The target is the bacterial protein ApaG.

Target sequence: MDHLDPNRLIKIDVVTRFLPEQSDQESHRFVFAYDITISNQLNQPVQLLSRRWVVTDGNEHVQEIEGEGVVGEQPVIQPNESYQYTSGTVLATRVGSMYGHYTMETASGERFDAPIPAFTLAQPNALH

Starting minibinder sequence: NGVKVKAEFLIEVAKKRGSAEAGKRVLRELLDDLLSKGLITEEEYREQYEEDARRIREAMERQ

Folding the sequences together gives this model.
């Protein structure tokens, strides 16, 4: 009867970077990019259907973002393969954080949320 | 498969700056980086730039 949650076999890796040429402290604009890699460790294909993000800046202002797919796609990720895309966000502060989830569906029709662990967005030296 | 840049991020930049060009500058920086890392081809660069630049312009025109 027990069923292992498939989200345990979806690995999400995030690499962030600050874009200084696109940012301006006097305008309170701090632009960050993040590269996401989603790895499917299940033994069947999984499709990414939608995402939800929670973004919190250094003033504790919260923004929620959601939508279908990523980068205009709902990719199907084969067993032991990965899907990678680049996105970003604009903060009014030098630091902030993000977390969220992807809603996914296995080839057998099971829908589940794959959590994205919280990660920090920070201008270099802002945390020093 | 080539790595793609999320157009919604580029549009967010353009809207916050009031400038489609600001969004396109971010797009070029990110595509240049992906190309330099071998994560996209020159053809994928051109295709993504044309499509995402169009989406930025359309989003700004609906203001």
């Amino acid at each position: 009867m027990d069923h292992l949650d498939p989200n345990r076999l979806i690995k999400i890796d995030v690499v962030t970077r600050f874009l200084p040429e696109q940012s301006d402290q006097e305008s309170h604009r701090f632009v960050f990019a993040y590269d996401i890699t989603i790895s499917n460790q299940l033994n069947q294909p999984v499709q990414l259907l939608s995402r939800r993000w929670v973004v919190t800046d250094g003033n504790e202002h919260v923004q929620e973002i959601e939508g279908e797919g990523v980068v205009g796609e709902q990719p199907v990720i084969q067993p032991n393969e990965s899907y990678q895309y680049t996105s970003g966000t604009v903060l009014a502060t030098r630091v902030g954080s993000m977390y969220g989830h992807y809603t996914m569906e296995t080839a057998s029709g099971e829908r589940f949320d794959a959590p994205i662990p919280a990660f920090t967005l920070a201008q270099p030296n802002a945390l020093h | 498969n080539g790595v793609k840049v999320k157009a919604e991020f580029l549009i967010e930049v353009a809207k916050k700056r009031g400038s489609a060009e600001a969004g396109k500058r971010v797009l070029r920086e990110l595509l240049d980086d992906l190309l330099s890392k071998g994560l996209i081809t020159e053809e994928e660069y051109r295709e993504q730039y044309e499509e995402d630049a169009r989406r930025i312009r359309e989003a700004m025109e609906r203001q």

All structures and binding changes described here are computed rather than measured.

## Step 1: E12→Q + K37→R

Once E12→Q + K37→R is in the sequence, predicted affinity is higher. In binder helix 1, Q12 rests against target V90 as the glutamate does, but without placing a charge beside that nonpolar side chain. In helix 2, R37 remains near the like-charged target R17 and adds a salt bridge to target D35. Either replacement could account for the gain, which comes despite binder K16 losing its hydrogen bond to the V90 backbone. This variant becomes the parent, the design on which further replacements are made.

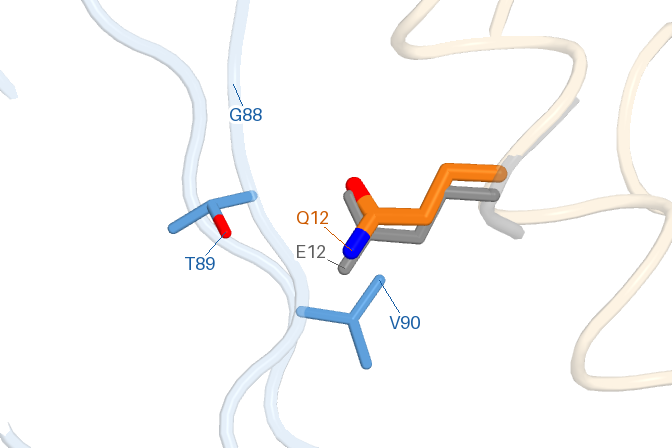
E12→Q beside target G88, T89 and V90, with the old side chain gray, the new one orange and target residues blue. These views use one predicted model apiece and draw its polar contacts as dashes; the text follows the consensus of the predictions, so the two can differ.

## Step 2: F9→A + R55→K

If the binder is given F9→A + R55→K, it is expected to bind far worse. The variant cannot be placed reliably on the target. In the parent, F9 lies against target V31, S87, G88 and T89, whereas R55 in helix 3 makes no lasting contact. Loss of the aromatic ring is therefore the likelier cause, although the replacements are not tested separately.

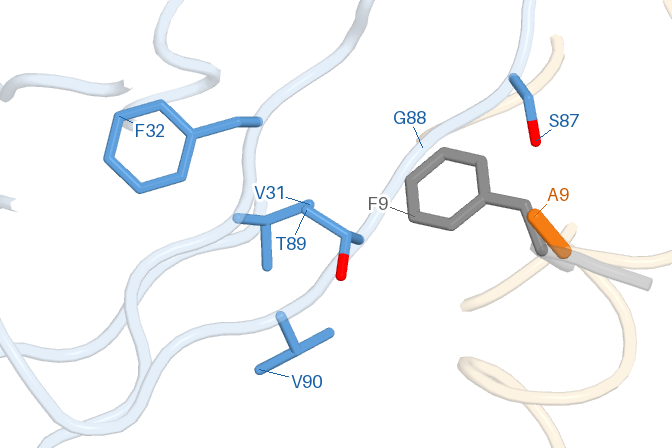
F9→A among target V31, F32 and S87 to V90.

## Step 3: A22→V

A22→V seems to hurt predicted binding severely. A22, in binder helix 2, only grazes target Q22, and the valine variant has no dependable modelled arrangement. A β-branched side chain may crowd this site or suit the helix less well, but the contacts alone do not explain the loss.

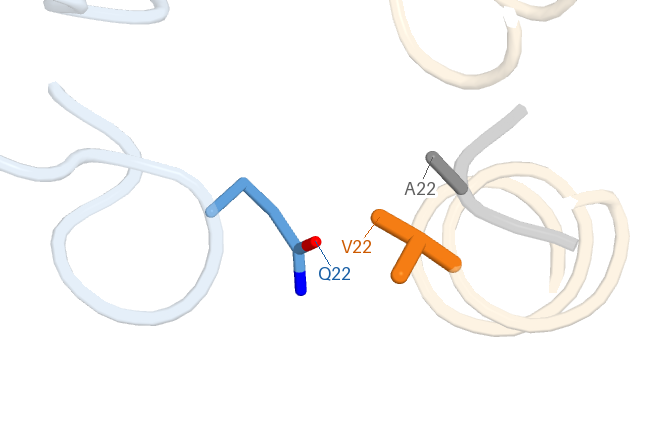
A22→V next to target Q22.

## Step 4: D33→G

With D33→G, the binder is predicted to hold the target far more loosely. D33 in helix 2 forms a salt bridge with target R17, while glycine makes no persistent contact. New packing between binder L30 and target L19 does not compensate. The lost charge pair probably matters, and glycine may also destabilize the helix.

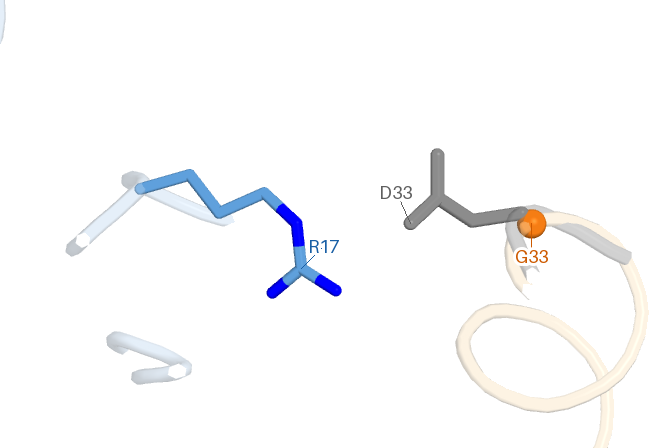
D33→G opposite target R17.

## Step 5: F9→E + D33→A

After F9→E + D33→A, the binder shows a large loss in computed affinity relative to the parent. Its position on the target becomes uncertain. The pair removes both the ring that covers target V31 and S87 to T89 and the carboxylate that pairs with target R17, so either replacement could be responsible.

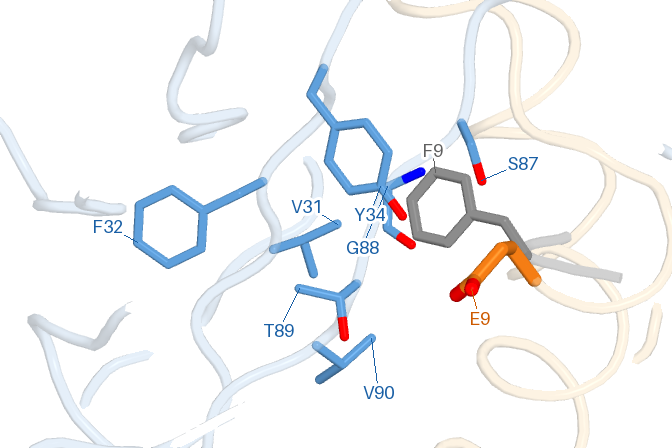
F9→E, laid onto the parent's pose, near target V31, Y34 and S87 to V90.

## Step 6: E29→V + L34→F

The E29→V + L34→F variant appears, as modelled, to bind much less strongly than the parent. Both positions lie in helix 2. Valine cannot keep the hydrogen bond from E29 to target Q22 and scarcely reaches that residue. F34 meets target T86 more fully than leucine does, but any benefit seems outweighed by the missing bond or by the cost of accommodating the ring.

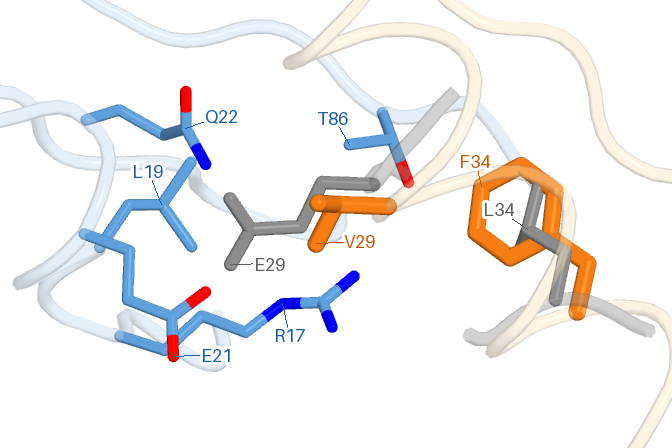
E29→V + L34→F with target R17, L19, Q22 and T86.

## Step 7: V26→H

Once V26→H is introduced, predicted affinity is far lower. The parent's V26, in helix 2, sits against target Q22, and no trustworthy placement emerges for the variant. The larger, more polar imidazole plausibly fits poorly in a space suited to a compact aliphatic group.

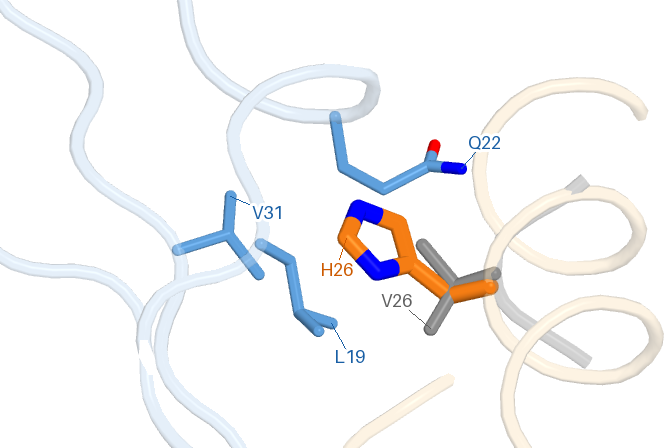
V26→H, laid onto the parent's pose, near target L19, Q22 and V31.

## Step 8: K6→R + Q12→N

Given K6→R + Q12→N, the binder is expected to bind about as well as before. In the N-terminal loop, R6 keeps the packing against target V71 and S87 and the backbone hydrogen bond to target T86. It adds a hydrogen bond to S87 but still holds a positive charge near target R51. The shorter N12 largely withdraws from target V90, and binder D33 now lies near the like-charged target D35. These effects may cancel, and the parent is retained.

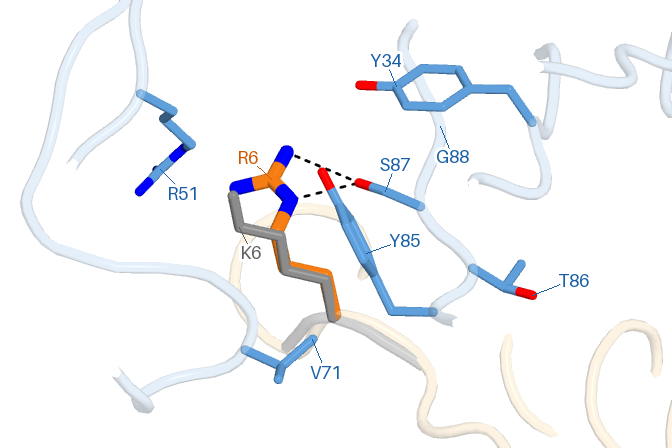
K6→R near target R51, V71, T86 and S87.

## Step 9: R17→A

R17→A in the binder seems to help predicted binding. The arginine, in helix 1, touches target R29 and so brings two positive charges together. Alanine keeps the contact, presumably without the repulsion. Nearby, binder Q12 gains a hydrogen bond to the backbone of target V90 and binder V13 comes to rest on the same residue, suggesting that the helix settles more closely. The variant becomes the parent.

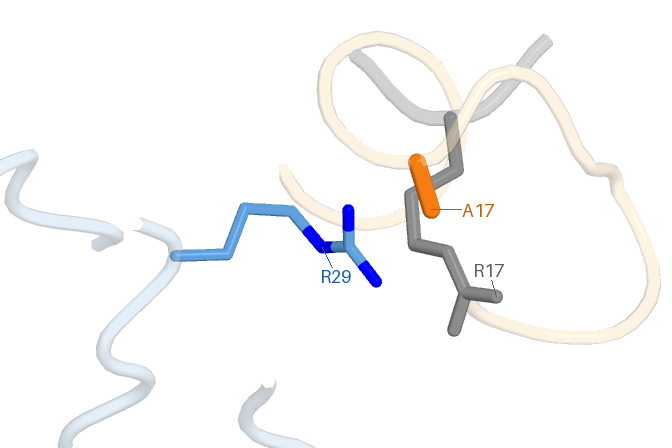
Binder R17→A beside target R29.

## Step 10: K6→D

With K6→D, the binder is predicted to grip the target more tightly. Aspartate preserves the loop's contacts with target V71, T86 and S87, adds a hydrogen bond to S87 and removes the positive charge near target R51. Arginine also bonds to S87 in step 8, where the pair brings no net gain, so relief of repulsion is the more plausible explanation. D6 is carried forward.

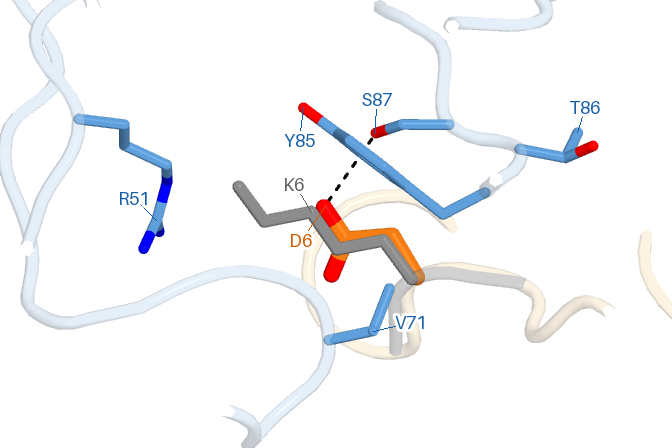
K6→D near target R51, V71, T86 and S87.

## Step 11: K4→M

After K4→M, computed affinity is roughly level with the parent's. This loop position loses its packing and salt bridge with target E73, but still touches target V71 and pairs with the backbone of target T86. The salt bridge thus appears dispensable, though K4 stays in the parent.

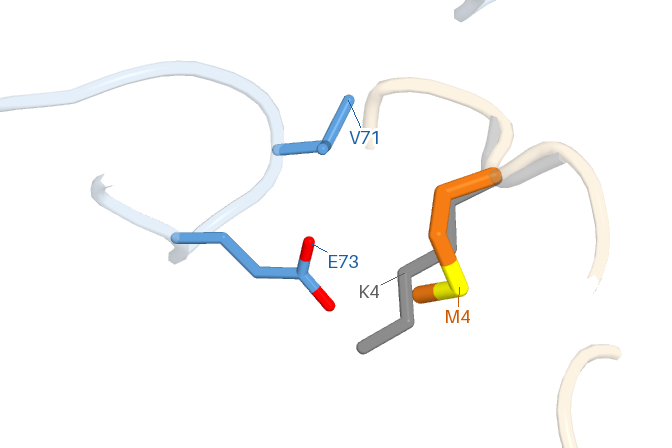
K4→M beside target V71 and E73.

## Step 12: R37→K

The R37→K variant is modelled to bind about as strongly as the parent. Restoring lysine removes the salt bridge to target D35 and leaves a positive charge near target R17. That bridge seems to contribute little here, which points indirectly to E12→Q as the more useful replacement in step 1. The parent keeps R37.

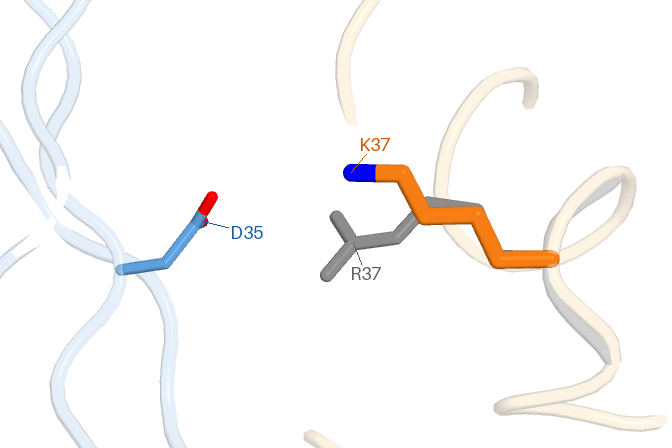
R37→K opposite target D35.

## Step 13: V5→S + L30→M

Once V5→S + L30→M is in place, predicted affinity is lower. Loop position 5 only brushes target V71 and T86 with either side chain, while M30 in helix 2 extends its packing from T86 to target S87. Elsewhere, binder Q12 loses its hydrogen bond to target V90 and binder E29 approaches the like-charged target E21, although binder R37 is no longer close to target R17. These shifts suggest a less favorable seating, attributable to neither replacement alone.

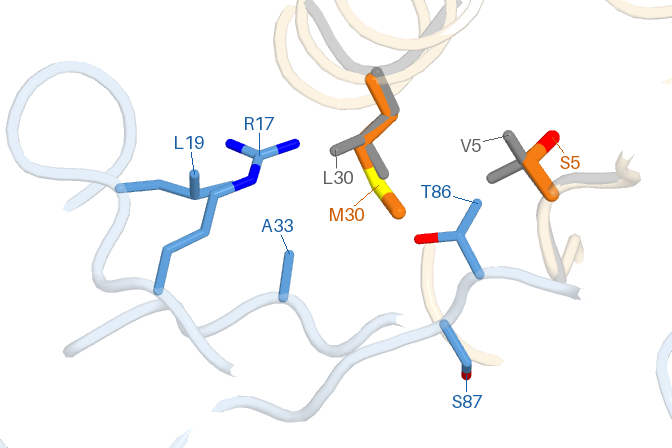
V5→S + L30→M with target R17, L19, T86 and S87.

## Step 14: V13→W + D33→R

If the binder receives V13→W + D33→R, it is expected to bind worse. W13 in helix 1 reaches target R29 and V31 as well as V90. R33 gains a salt bridge to target D35, but now lies against target R17 as a like charge instead of pairing with it. Binder F9 loses contact with target V31, D6 with target V71, and Q12 gives up its hydrogen bond to V90. Displacement by the bulky indole and the charge reversal may both contribute.

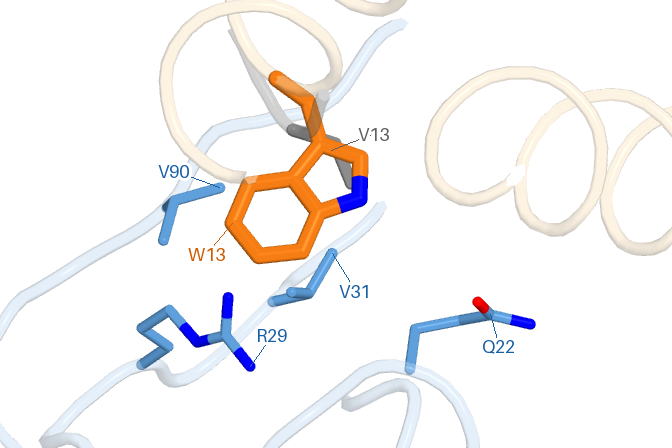
V13→W among target Q22, R29, V31 and V90.

## Step 15: E29→F + L30→S

E29→F + L30→S seems to weaken predicted binding greatly. F29 trades the hydrogen bond to target Q22 for packing against target L19, and the small, polar S30 gives up leucine's contact with target T86. Binder E8 gains a salt bridge to target R51, and binder F9 reaches target F32 and A33, but these additions apparently cannot offset the losses along helix 2.

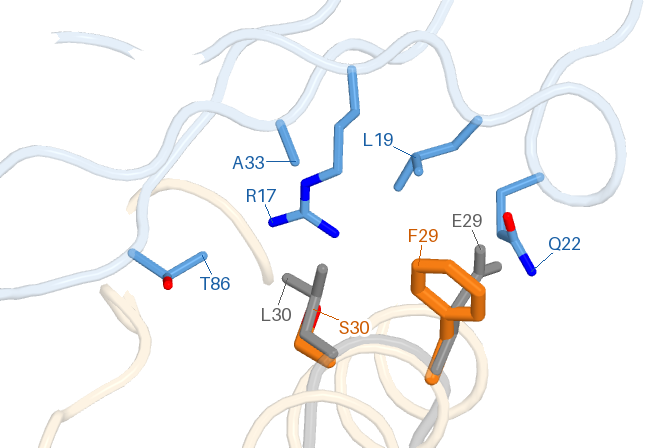
E29→F + L30→S with target L19, Q22, A33 and T86.

## Step 16: A17→V

With A17→V, the binder is predicted to bind much like the parent. Valine touches target R29 just as alanine does, consistent with the benefit at this position coming from removal of the arginine rather than from a precise fit. The replacement is not carried forward.

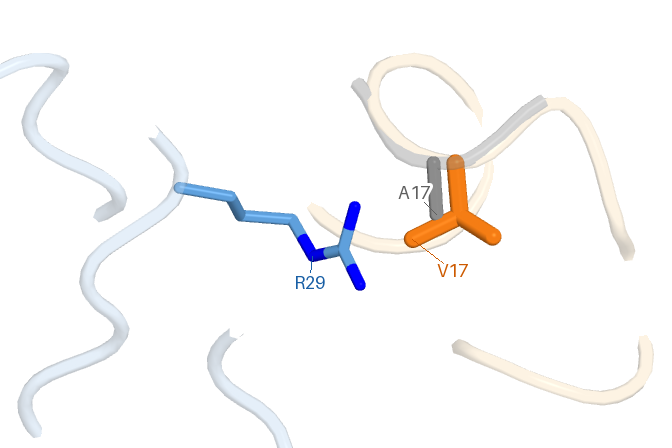
A17→V beside target R29.

## What the predictions favor

The best design is the one from step 10, which carries K6→D + E12→Q + R17→A + K37→R and is predicted to bind far better than the starting minibinder.

Final sequence: NGVKVDAEFLIQVAKKAGSAEAGKRVLRELLDDLLSRGLITEEEYREQYEEDARRIREAMERQ

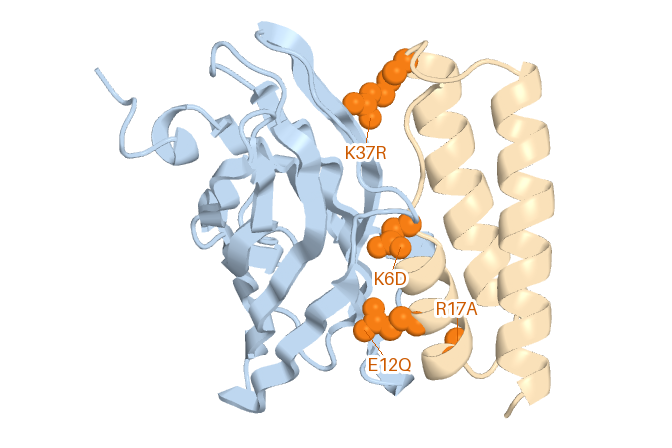
The final complex, with the target pale blue, the binder pale orange and side chains that differ from the start as orange spheres.

The predictions favor a binder whose N-terminal loop pairs with the backbone of target T86 through positions 4 and 6, with V3 against target Q84 and Y85. Helix 1 appears to need the aromatic F9 over target V31 and S87 to T89, supported by a neutral Q12 and a compact V13 at target V90. Helix 2 does best with a small A22, aliphatic V26 and L30, a hydrogen-bonding E29 facing target Q22, and an acidic D33 facing target R17. Several of these preferences rest on paired replacements and are correspondingly less certain.

The clearest predicted gains come from removing positive charge at binder positions 6 and 17, which face target R51 and R29, whereas the salt bridges from positions 4 and 37 seem optional. The predictions argue against basic residues at 6 and 17, added bulk at 22 and 26, and loss of either the ring at 9 or the carboxylate at 33.